# Editing a minibinder against a leucine-rich repeat protein

The target was a leucine-rich repeat domain-containing protein from a Chlamydiota bacterium.

Target sequence: MNINSIIKIWERIQNDYPRLLDYPDFTQLEDETCSAIIEKFDVWTKKNKDNISRLHLDILNLKYLPEAIGNLSKLECLWLGNNQISTLPETLGNLRNLKKLWLGNNPIGTLPENVEKFIKSIEEKD

Starting minibinder, 66 residues: QPYMSSSNYSEEYIERKAEELGKKASPEEIREVIREMREQGVDEKKVDLFKSYAHHAEFKRELAAQ

Folding the sequences together gives this model.
């Protein structure tokens, strides 16, 4: 798991949602294990899930989208354009309120069947 | 006068133009620029780059208005 993607996403969220609580000290986070960072982000997203309806994660040089994004059940719009993402987590299907998903200019390869069906269901509603 | 072809849309130019429009143009005006880029044969990767910068600037403008 590439933890740099988690750190980039978390910092972008702080930039766009500066009033949410319990952001980590990112300088201290770099000294932690990958598993600790993954767990902290999972806990944080569950705690703040009701306060995040739109995420703009374009142009962050992301290689992965962490599974914890699926915790943000109120998310209605997810922009992931212009990254290096080749696959998506199965937890993406937990985003039942998602109305807009944009993946332009990513090297998307073979997706899990449930993820592919989920994405198509969003495109058909547009 | 300089000829504007699809090859003249540098990534730096696209970033600056998209951010400028996203800060003040309507969503309809932005869609029209995208349509023009496609009519001129601009590469879809560059169109996608424009969309990313423009939408993020729009989003930041909306957040600042709160």
């Amino acid at each position: 798991m590439n933890i740099n993607s988690i750190i980039k996403i978390w910092e972008r969220i702080q930039n766009d949602y500066p009033r949410l609580l319990d952001y980590p000290d990112f300088t201290q986070l770099e000294d932690e294990t990958c598993s600790a960072i993954i767990e902290k982000f999972d806990v944080w997203t569950k705690k703040n899930k009701d306060n995040i309806s739109r995420l703009h994660l374009d142009i962050l040089n992301l290689k992965y989208l962490p599974e914890a994004i699926g915790n943000l059940s109120k998310l209605e719009c997810l922009w992931l354009g212009n990254n290096q993402i080749s696959t998506l987590p199965e937890t993406l299907g937990n985003l039942r309120n998602l109305k807009k998903l944009w993946l332009g200019n990513n090297p998307i390869g073979t997706l899990p069947e449930n993820v592919e069906k989920f994405i198509k269901s969003i495109e058909e509603k547009d | 006068q300089p000829y504007m072809s699809s090859s003249n849309y540098s990534e730096e130019y696209i970033e600056r133009k998209a951010e400028e429009l996203g800060k003040k143009a309507s969503p309809e005006e932005i869609r029209e620029v995208i349509r023009e880029m496609r009519e001129q044969g601009v590469d879809e990767k560059k169109v996608d780059l424009f969309k990313s910068y423009a939408h993020h600037a729009e989003f930041k403008r909306e957040l600042a208005a709160q």

All structures and binding outcomes were predicted by computation, and none was measured.

## The binder's third helix

Trial 1 made F59M in helix 3. The starting design could not be placed reliably on the target, so the contacts of F59 were unknown. The predicted grip neither tightened nor loosened, and the parent (the best design so far) stayed. The variant's placement was also uncertain.

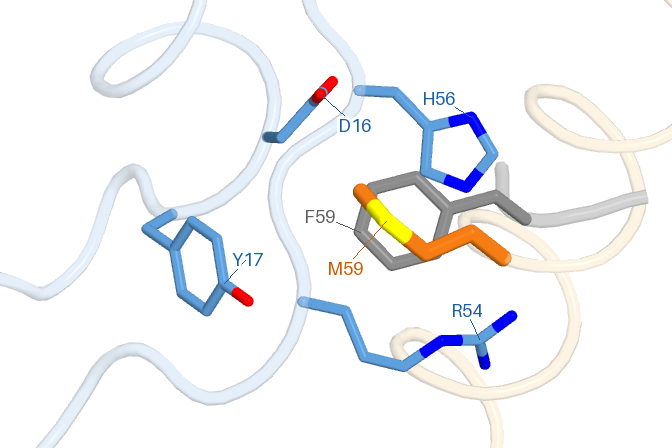
F59M near target D16, Y17, R54 and H56, with the old side chain gray, the new one orange and target residues blue. Dashes in these pictures mark polar contacts in a single prediction; the discussion ignores those that don't recur across predictions.

Trial 2, K45W, put a large aromatic ring in place of a lysine with no known partners. Computationally, the variant bound comparably to the parent and was set aside. It still lacked a well-defined position on the target.

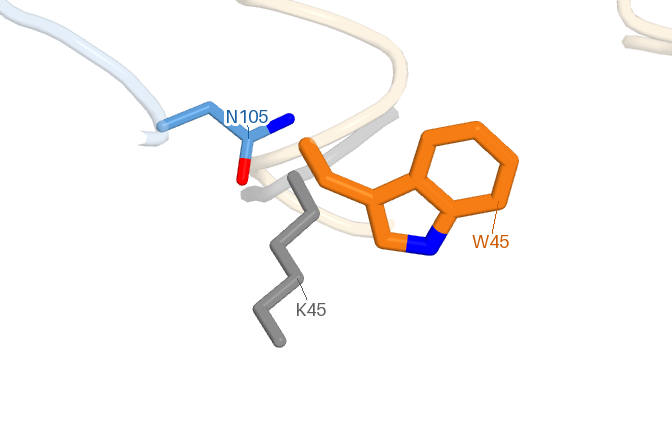
K45W beside target N105.

Trial 3, K60R, exchanged one positive side chain, its contacts likewise unknown, for another. Against the target, the variant was predicted to perform on par with the parent, and K60 stayed. R60 formed a salt bridge with target D16, but this brought no evident advantage.

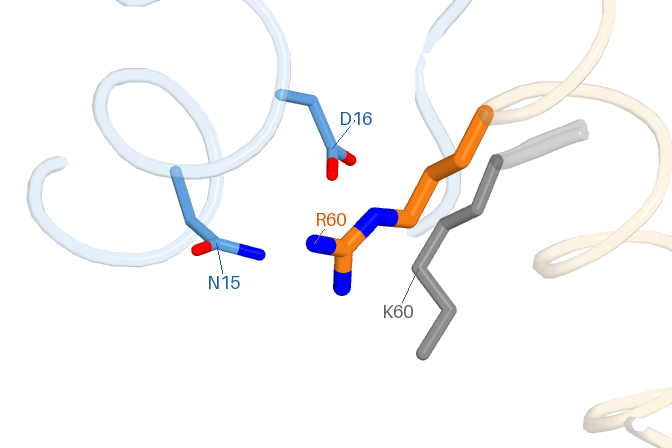
K60R with target N15 and D16.

Trial 4, S52Y, enlarged a serine whose partners were still undefined. With tyrosine swapped in, the design ended up a weaker predicted binder and was dropped. No dependable model of the complex emerged to explain the loss.

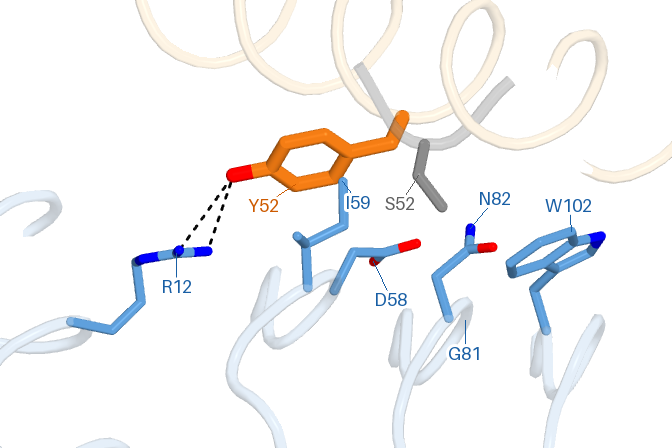
S52Y among target R12, D58, I59, N82 and W102.

Trial 5, H55W, gave a larger ring to a histidine with no established contacts. The predicted grip tightened, and the variant became the parent. W55 lay against target W79, on a strand. The broad indole probably buried more nonpolar surface than histidine could, helping to seat the helix.

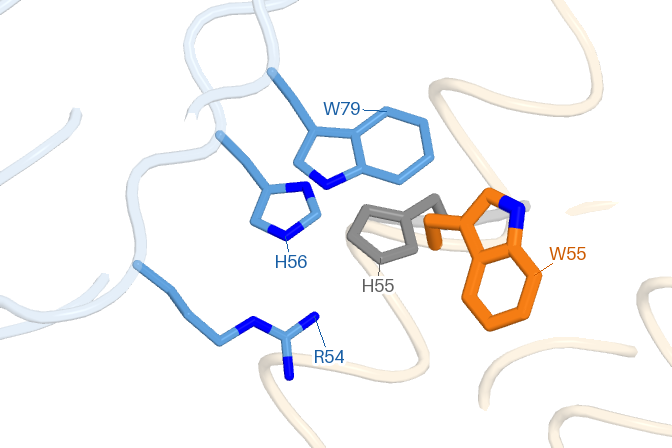
H55W with target R54, H56 and W79.

## The target's loops and W102

Trial 6, Y53D, replaced a tyrosine that rested on target I59. Computationally, the variant bound far less favorably than the parent, so Y53 stayed. The binder could no longer be positioned reliably. A short, charged aspartate was probably a poor substitute for a ring covering a hydrophobic loop residue.

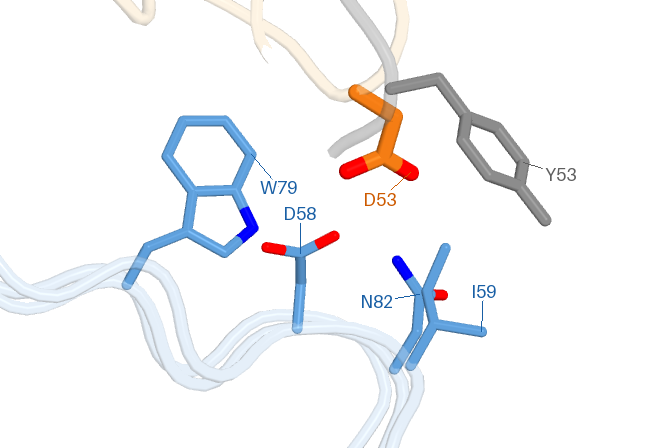
Y53D near target D58, I59, W79 and N82.

Trial 7 made D48N. Binder D48 had a backbone hydrogen bond to target N82 and lay against target W102 and N105. The variant was predicted to perform better than the parent and took its place. N48 kept those contacts and added a hydrogen bond to target N105, while binder K45 gained a backbone hydrogen bond to the same residue. Asparagine has nearly the shape of aspartate but is neutral and can donate hydrogen bonds, which probably suited this loop.

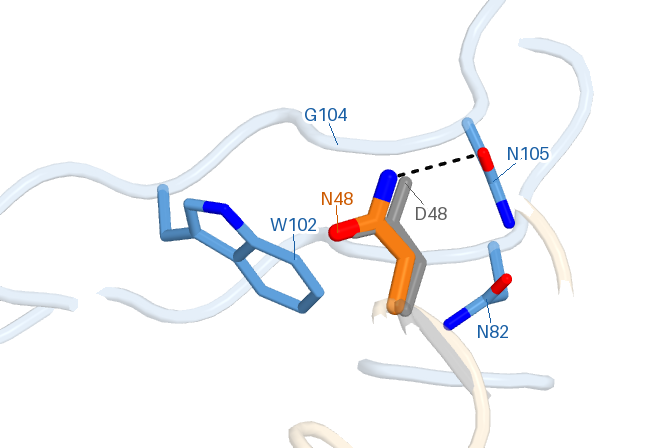
D48N with target N82, W102, G104 and N105.

Trial 8, K51R, altered a lysine that leaned on target W102. The swap left a much weaker predicted binder, and it was discarded. The complex became too uncertain for new contacts to be assigned. Because the charge was conserved, the likely difficulty was the wider, flat end of arginine.

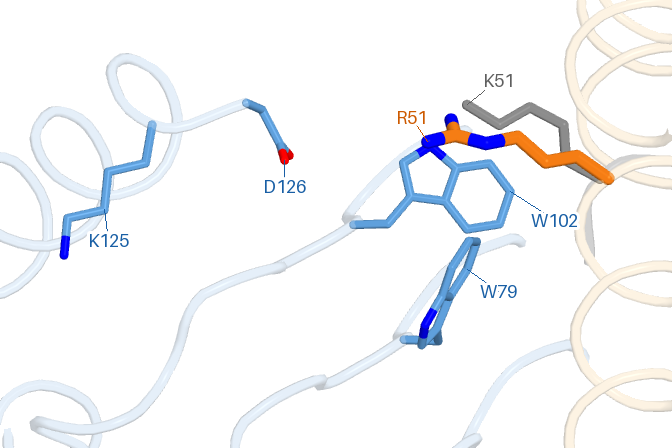
K51R near target W79, W102, K125 and D126.

Trial 9, N48W, replaced the asparagine that touched target N82, W102 and N105. The modelled grip loosened greatly, and N48 stayed. W48 kept the backbone bond to target N82 but lay against target G104 and D126, and the hydrogen bonds from binder positions 45 and 48 to target N105 disappeared. Binder K51 gained a salt bridge with target D126, and binder W55 reached target W102. These additions apparently could not make up for the lost hold on the loop.

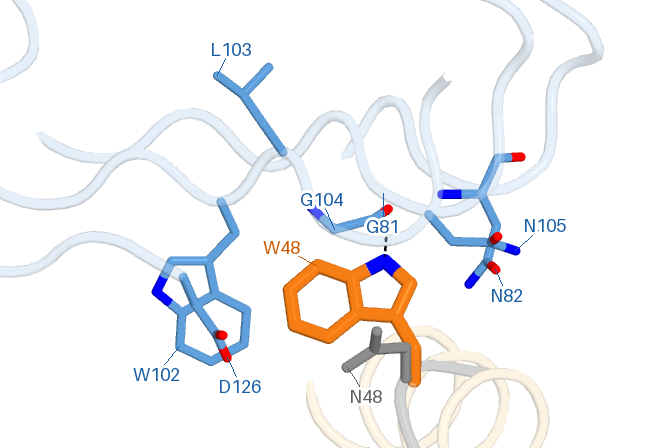
N48W among target N82, W102, G104, N105 and D126.

Trial 10, K51Y, returned to the lysine lying on target W102. Computationally, this variant bound much less favorably than the parent and was dropped. Y51 touched target W79 and W102 and hydrogen-bonded to target K100, but binder K45 lost its backbone bond to target N105. As with arginine, a bulkier end than lysine's may have displaced the helix.

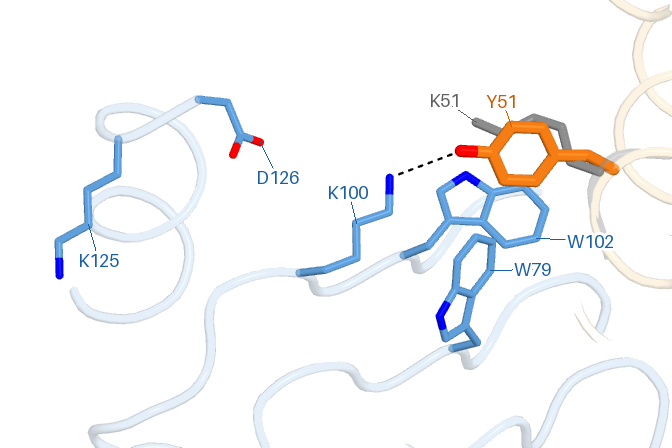
K51Y with target W79, K100, W102, K125 and D126.

Trial 11, N48Q, added a methylene to the asparagine that bonded to target N82 and N105 and touched target W102. The variant's predicted performance was far worse than the parent's, and N48 again stayed. Q48 kept the backbone bond to target N82 and hydrogen-bonded to target W102, but neither it nor binder K45 bonded to target N105. The amide apparently needed the shorter reach of asparagine.

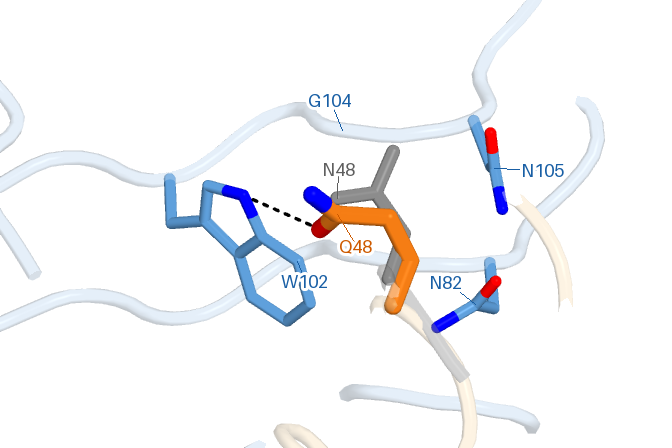
N48Q beside target N82, W102, G104 and N105.

## Around target D16, R54 and D58

Trial 12 repeated F59M, now in a parent whose F59 nestled against target D16, Y17, R54 and H56. With methionine swapped in, predicted binding was much weaker, and F59 stayed. M59 kept the other partners but lost target Y17, which binder L63 touched instead. A flat ring probably filled this site better than a flexible chain. The same edit may have been neutral in trial 1 because that binder had no settled interface to disturb.

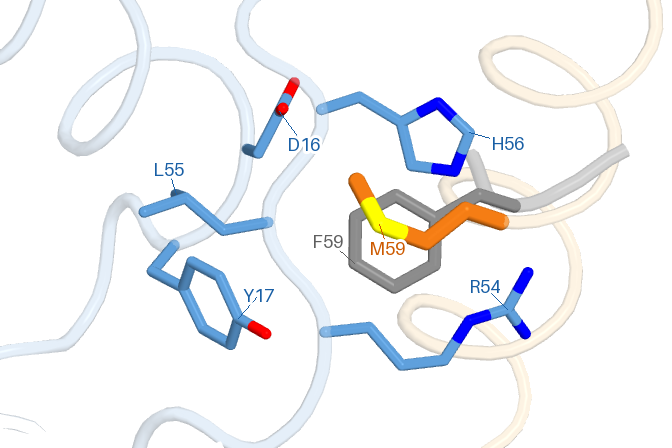
F59M among target D16, Y17, R54, L55 and H56.

Trial 13, E58F, replaced a glutamate that formed a salt bridge with target R54. The predicted grip loosened sharply, and the edit was dropped. F58 found no lasting partner on the target. Either the missing charge pair or the new hydrophobic ring could have been responsible, and this trial alone could not separate them.

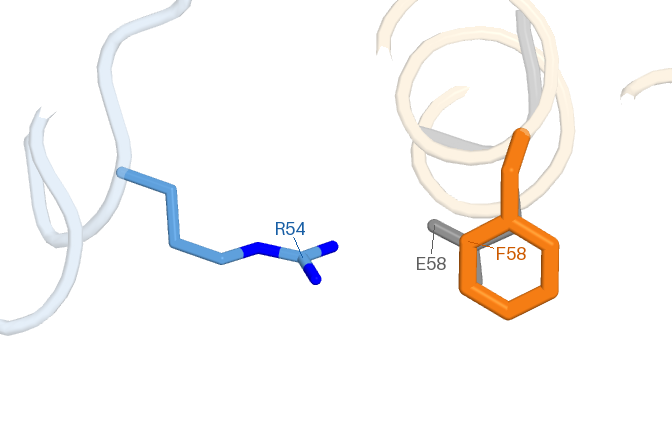
E58F beside target R54.

Trial 14, S52G, removed the side chain of a serine that hydrogen-bonded to target D58 and N82 and fitted against target D58 and I59. Computationally, the variant bound far less favorably than the parent, so S52 stayed. G52 only grazed target D58, I59, N82 and W102, and binder N48 lost its hydrogen bond to target N105. Glycine lacks a hydroxyl and also tends to destabilize helices. Together with S52Y, this suggested a site suited to a small polar side chain.

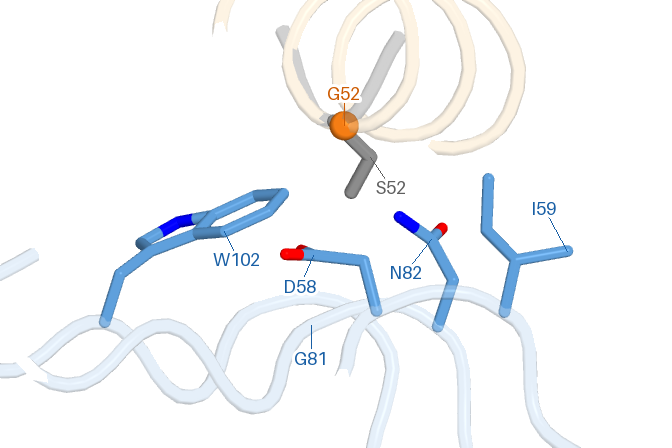
S52G with target D58, I59, G81, N82 and W102.

Trial 15 made H56Y. The binder's histidine lay against target R12, D16 and the target's own H56, and hydrogen-bonded to target D16. The variant was predicted to outperform the parent and was carried forward. Y56 preserved those contacts and added a hydrogen bond to target N15. Tyrosine probably helped by retaining a ring for packing while extending a hydroxyl farther toward the target helix.

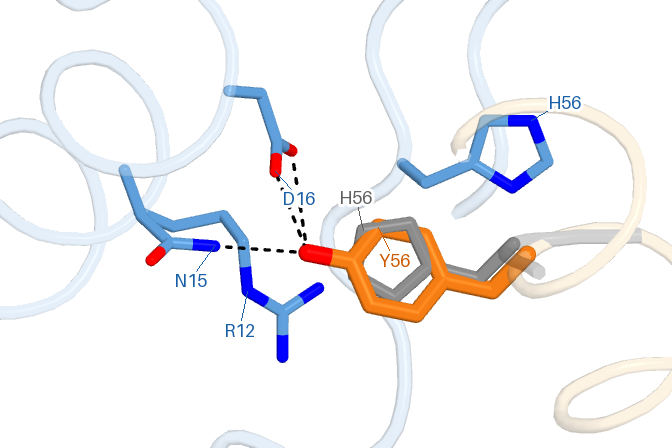
Binder H56Y near target R12, N15, D16 and H56.

Trial 16, E58Q, neutralized the glutamate paired with target R54. After the swap, the design was predicted to bind much like the parent, which was retained. Q58 made no persistent target contact, so the salt bridge appeared dispensable. The earlier cost of E58F therefore more likely came from the phenylalanine itself, although the two trials had different parents.

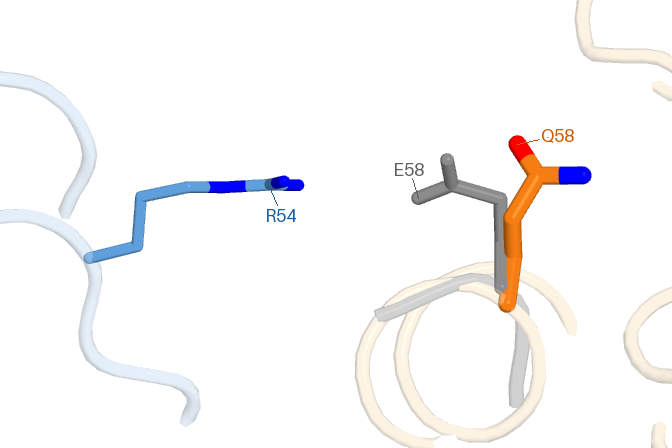
E58Q beside target R54.

## The interface rim and the binder's second helix

Trial 17, E44K, reversed the charge of a helix 3 residue that only brushed target N105. The modelled grip was essentially unchanged, and E44 stayed. K44 made the same glancing contact, so the position was probably too peripheral for its charge to matter.

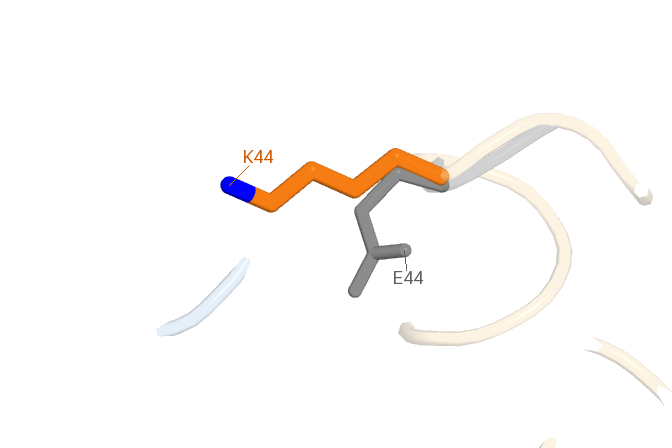
E44K, with no target residue close enough to be drawn.

Trial 18, I34K, changed a helix 2 isoleucine that had no sustained contact with the target. Computationally, the variant bound much less favorably than the parent and was discarded. Its placement on the target became uncertain. Direct contacts did not explain the loss, but a charge here may have disrupted the hydrophobic packing that supported helix 3.

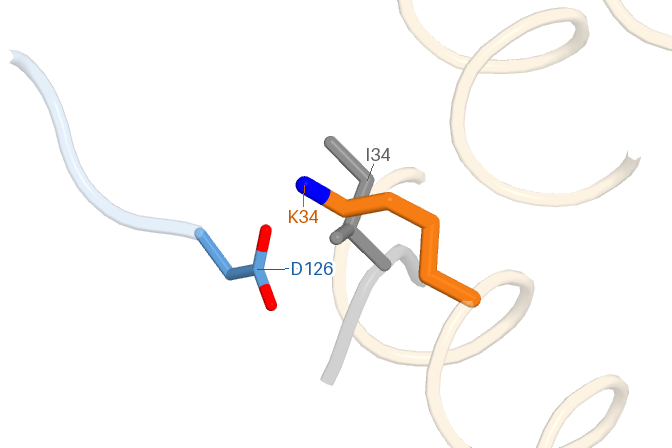
I34K with target D126.

## The patch at target Y17

Trial 19, F59L, put a branched aliphatic side chain in place of the ring touching target D16, Y17, R54 and H56. Against the target, the variant was predicted to perform far worse than the parent, and F59 stayed. L59 touched only target R54, and binder K60 lost its salt bridge with target D16, although binder S52 and Y56 gained backbone hydrogen bonds to target H56. As with methionine, hydrophobicity alone seemed unable to replace the breadth of the ring.

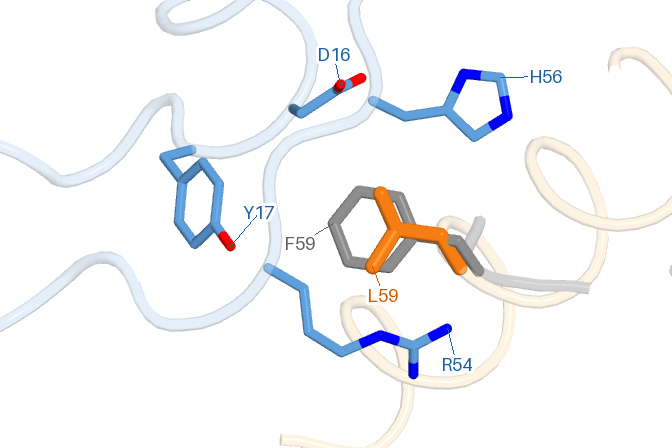
F59L among target D16, Y17, R54 and H56.

## The interface as a whole

The best design carried D48N+H55W+H56Y. It was predicted to bind far better than the starting design, with a confidently modelled interface.

Its sequence: QPYMSSSNYSEEYIERKAEELGKKASPEEIREVIREMREQGVDEKKVNLFKSYAWYAEFKRELAAQ

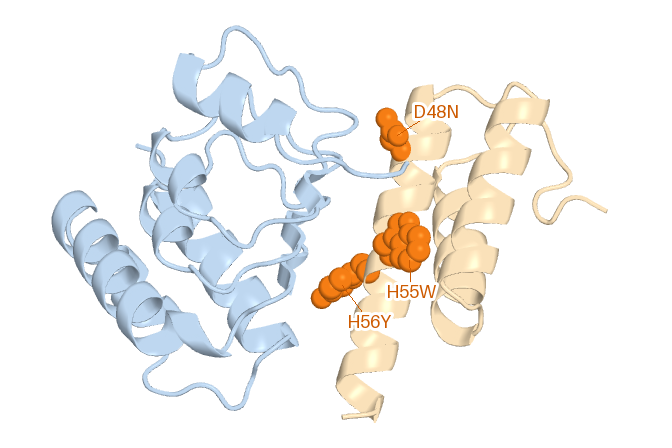
The whole final complex, with the target pale blue, the binder pale orange and side chains that differ from the start as orange spheres.

The predictions favored an interface carried by binder helix 3, with aromatic side chains at its center. Binder Y53 covered target I59, binder W55 met target W79, and binder F59 spanned target D16, Y17, R54 and H56. Binder Y56 combined ring packing with hydrogen bonds to target N15 and D16.

Toward the target's loops, compact polar residues were favored: asparagine at binder position 48 for target N82 and N105, and serine at position 52 for target D58 and N82. A slender lysine at position 51 suited target W102. Binder E58 and E62 formed salt bridges with target R54, as did binder K60 with target D16, although position 58 tolerated glutamine and position 62 was never varied.

The predictions disfavored larger side chains at binder positions 48, 51 and 52, glycine at 52, aspartate at 53, phenylalanine at 58, loss of the ring at 59 and lysine at 34. They also argued against trading away the hydrogen bonds to target N105, since every variant reported to lose them had much weaker predicted binding, even when it gained contacts elsewhere.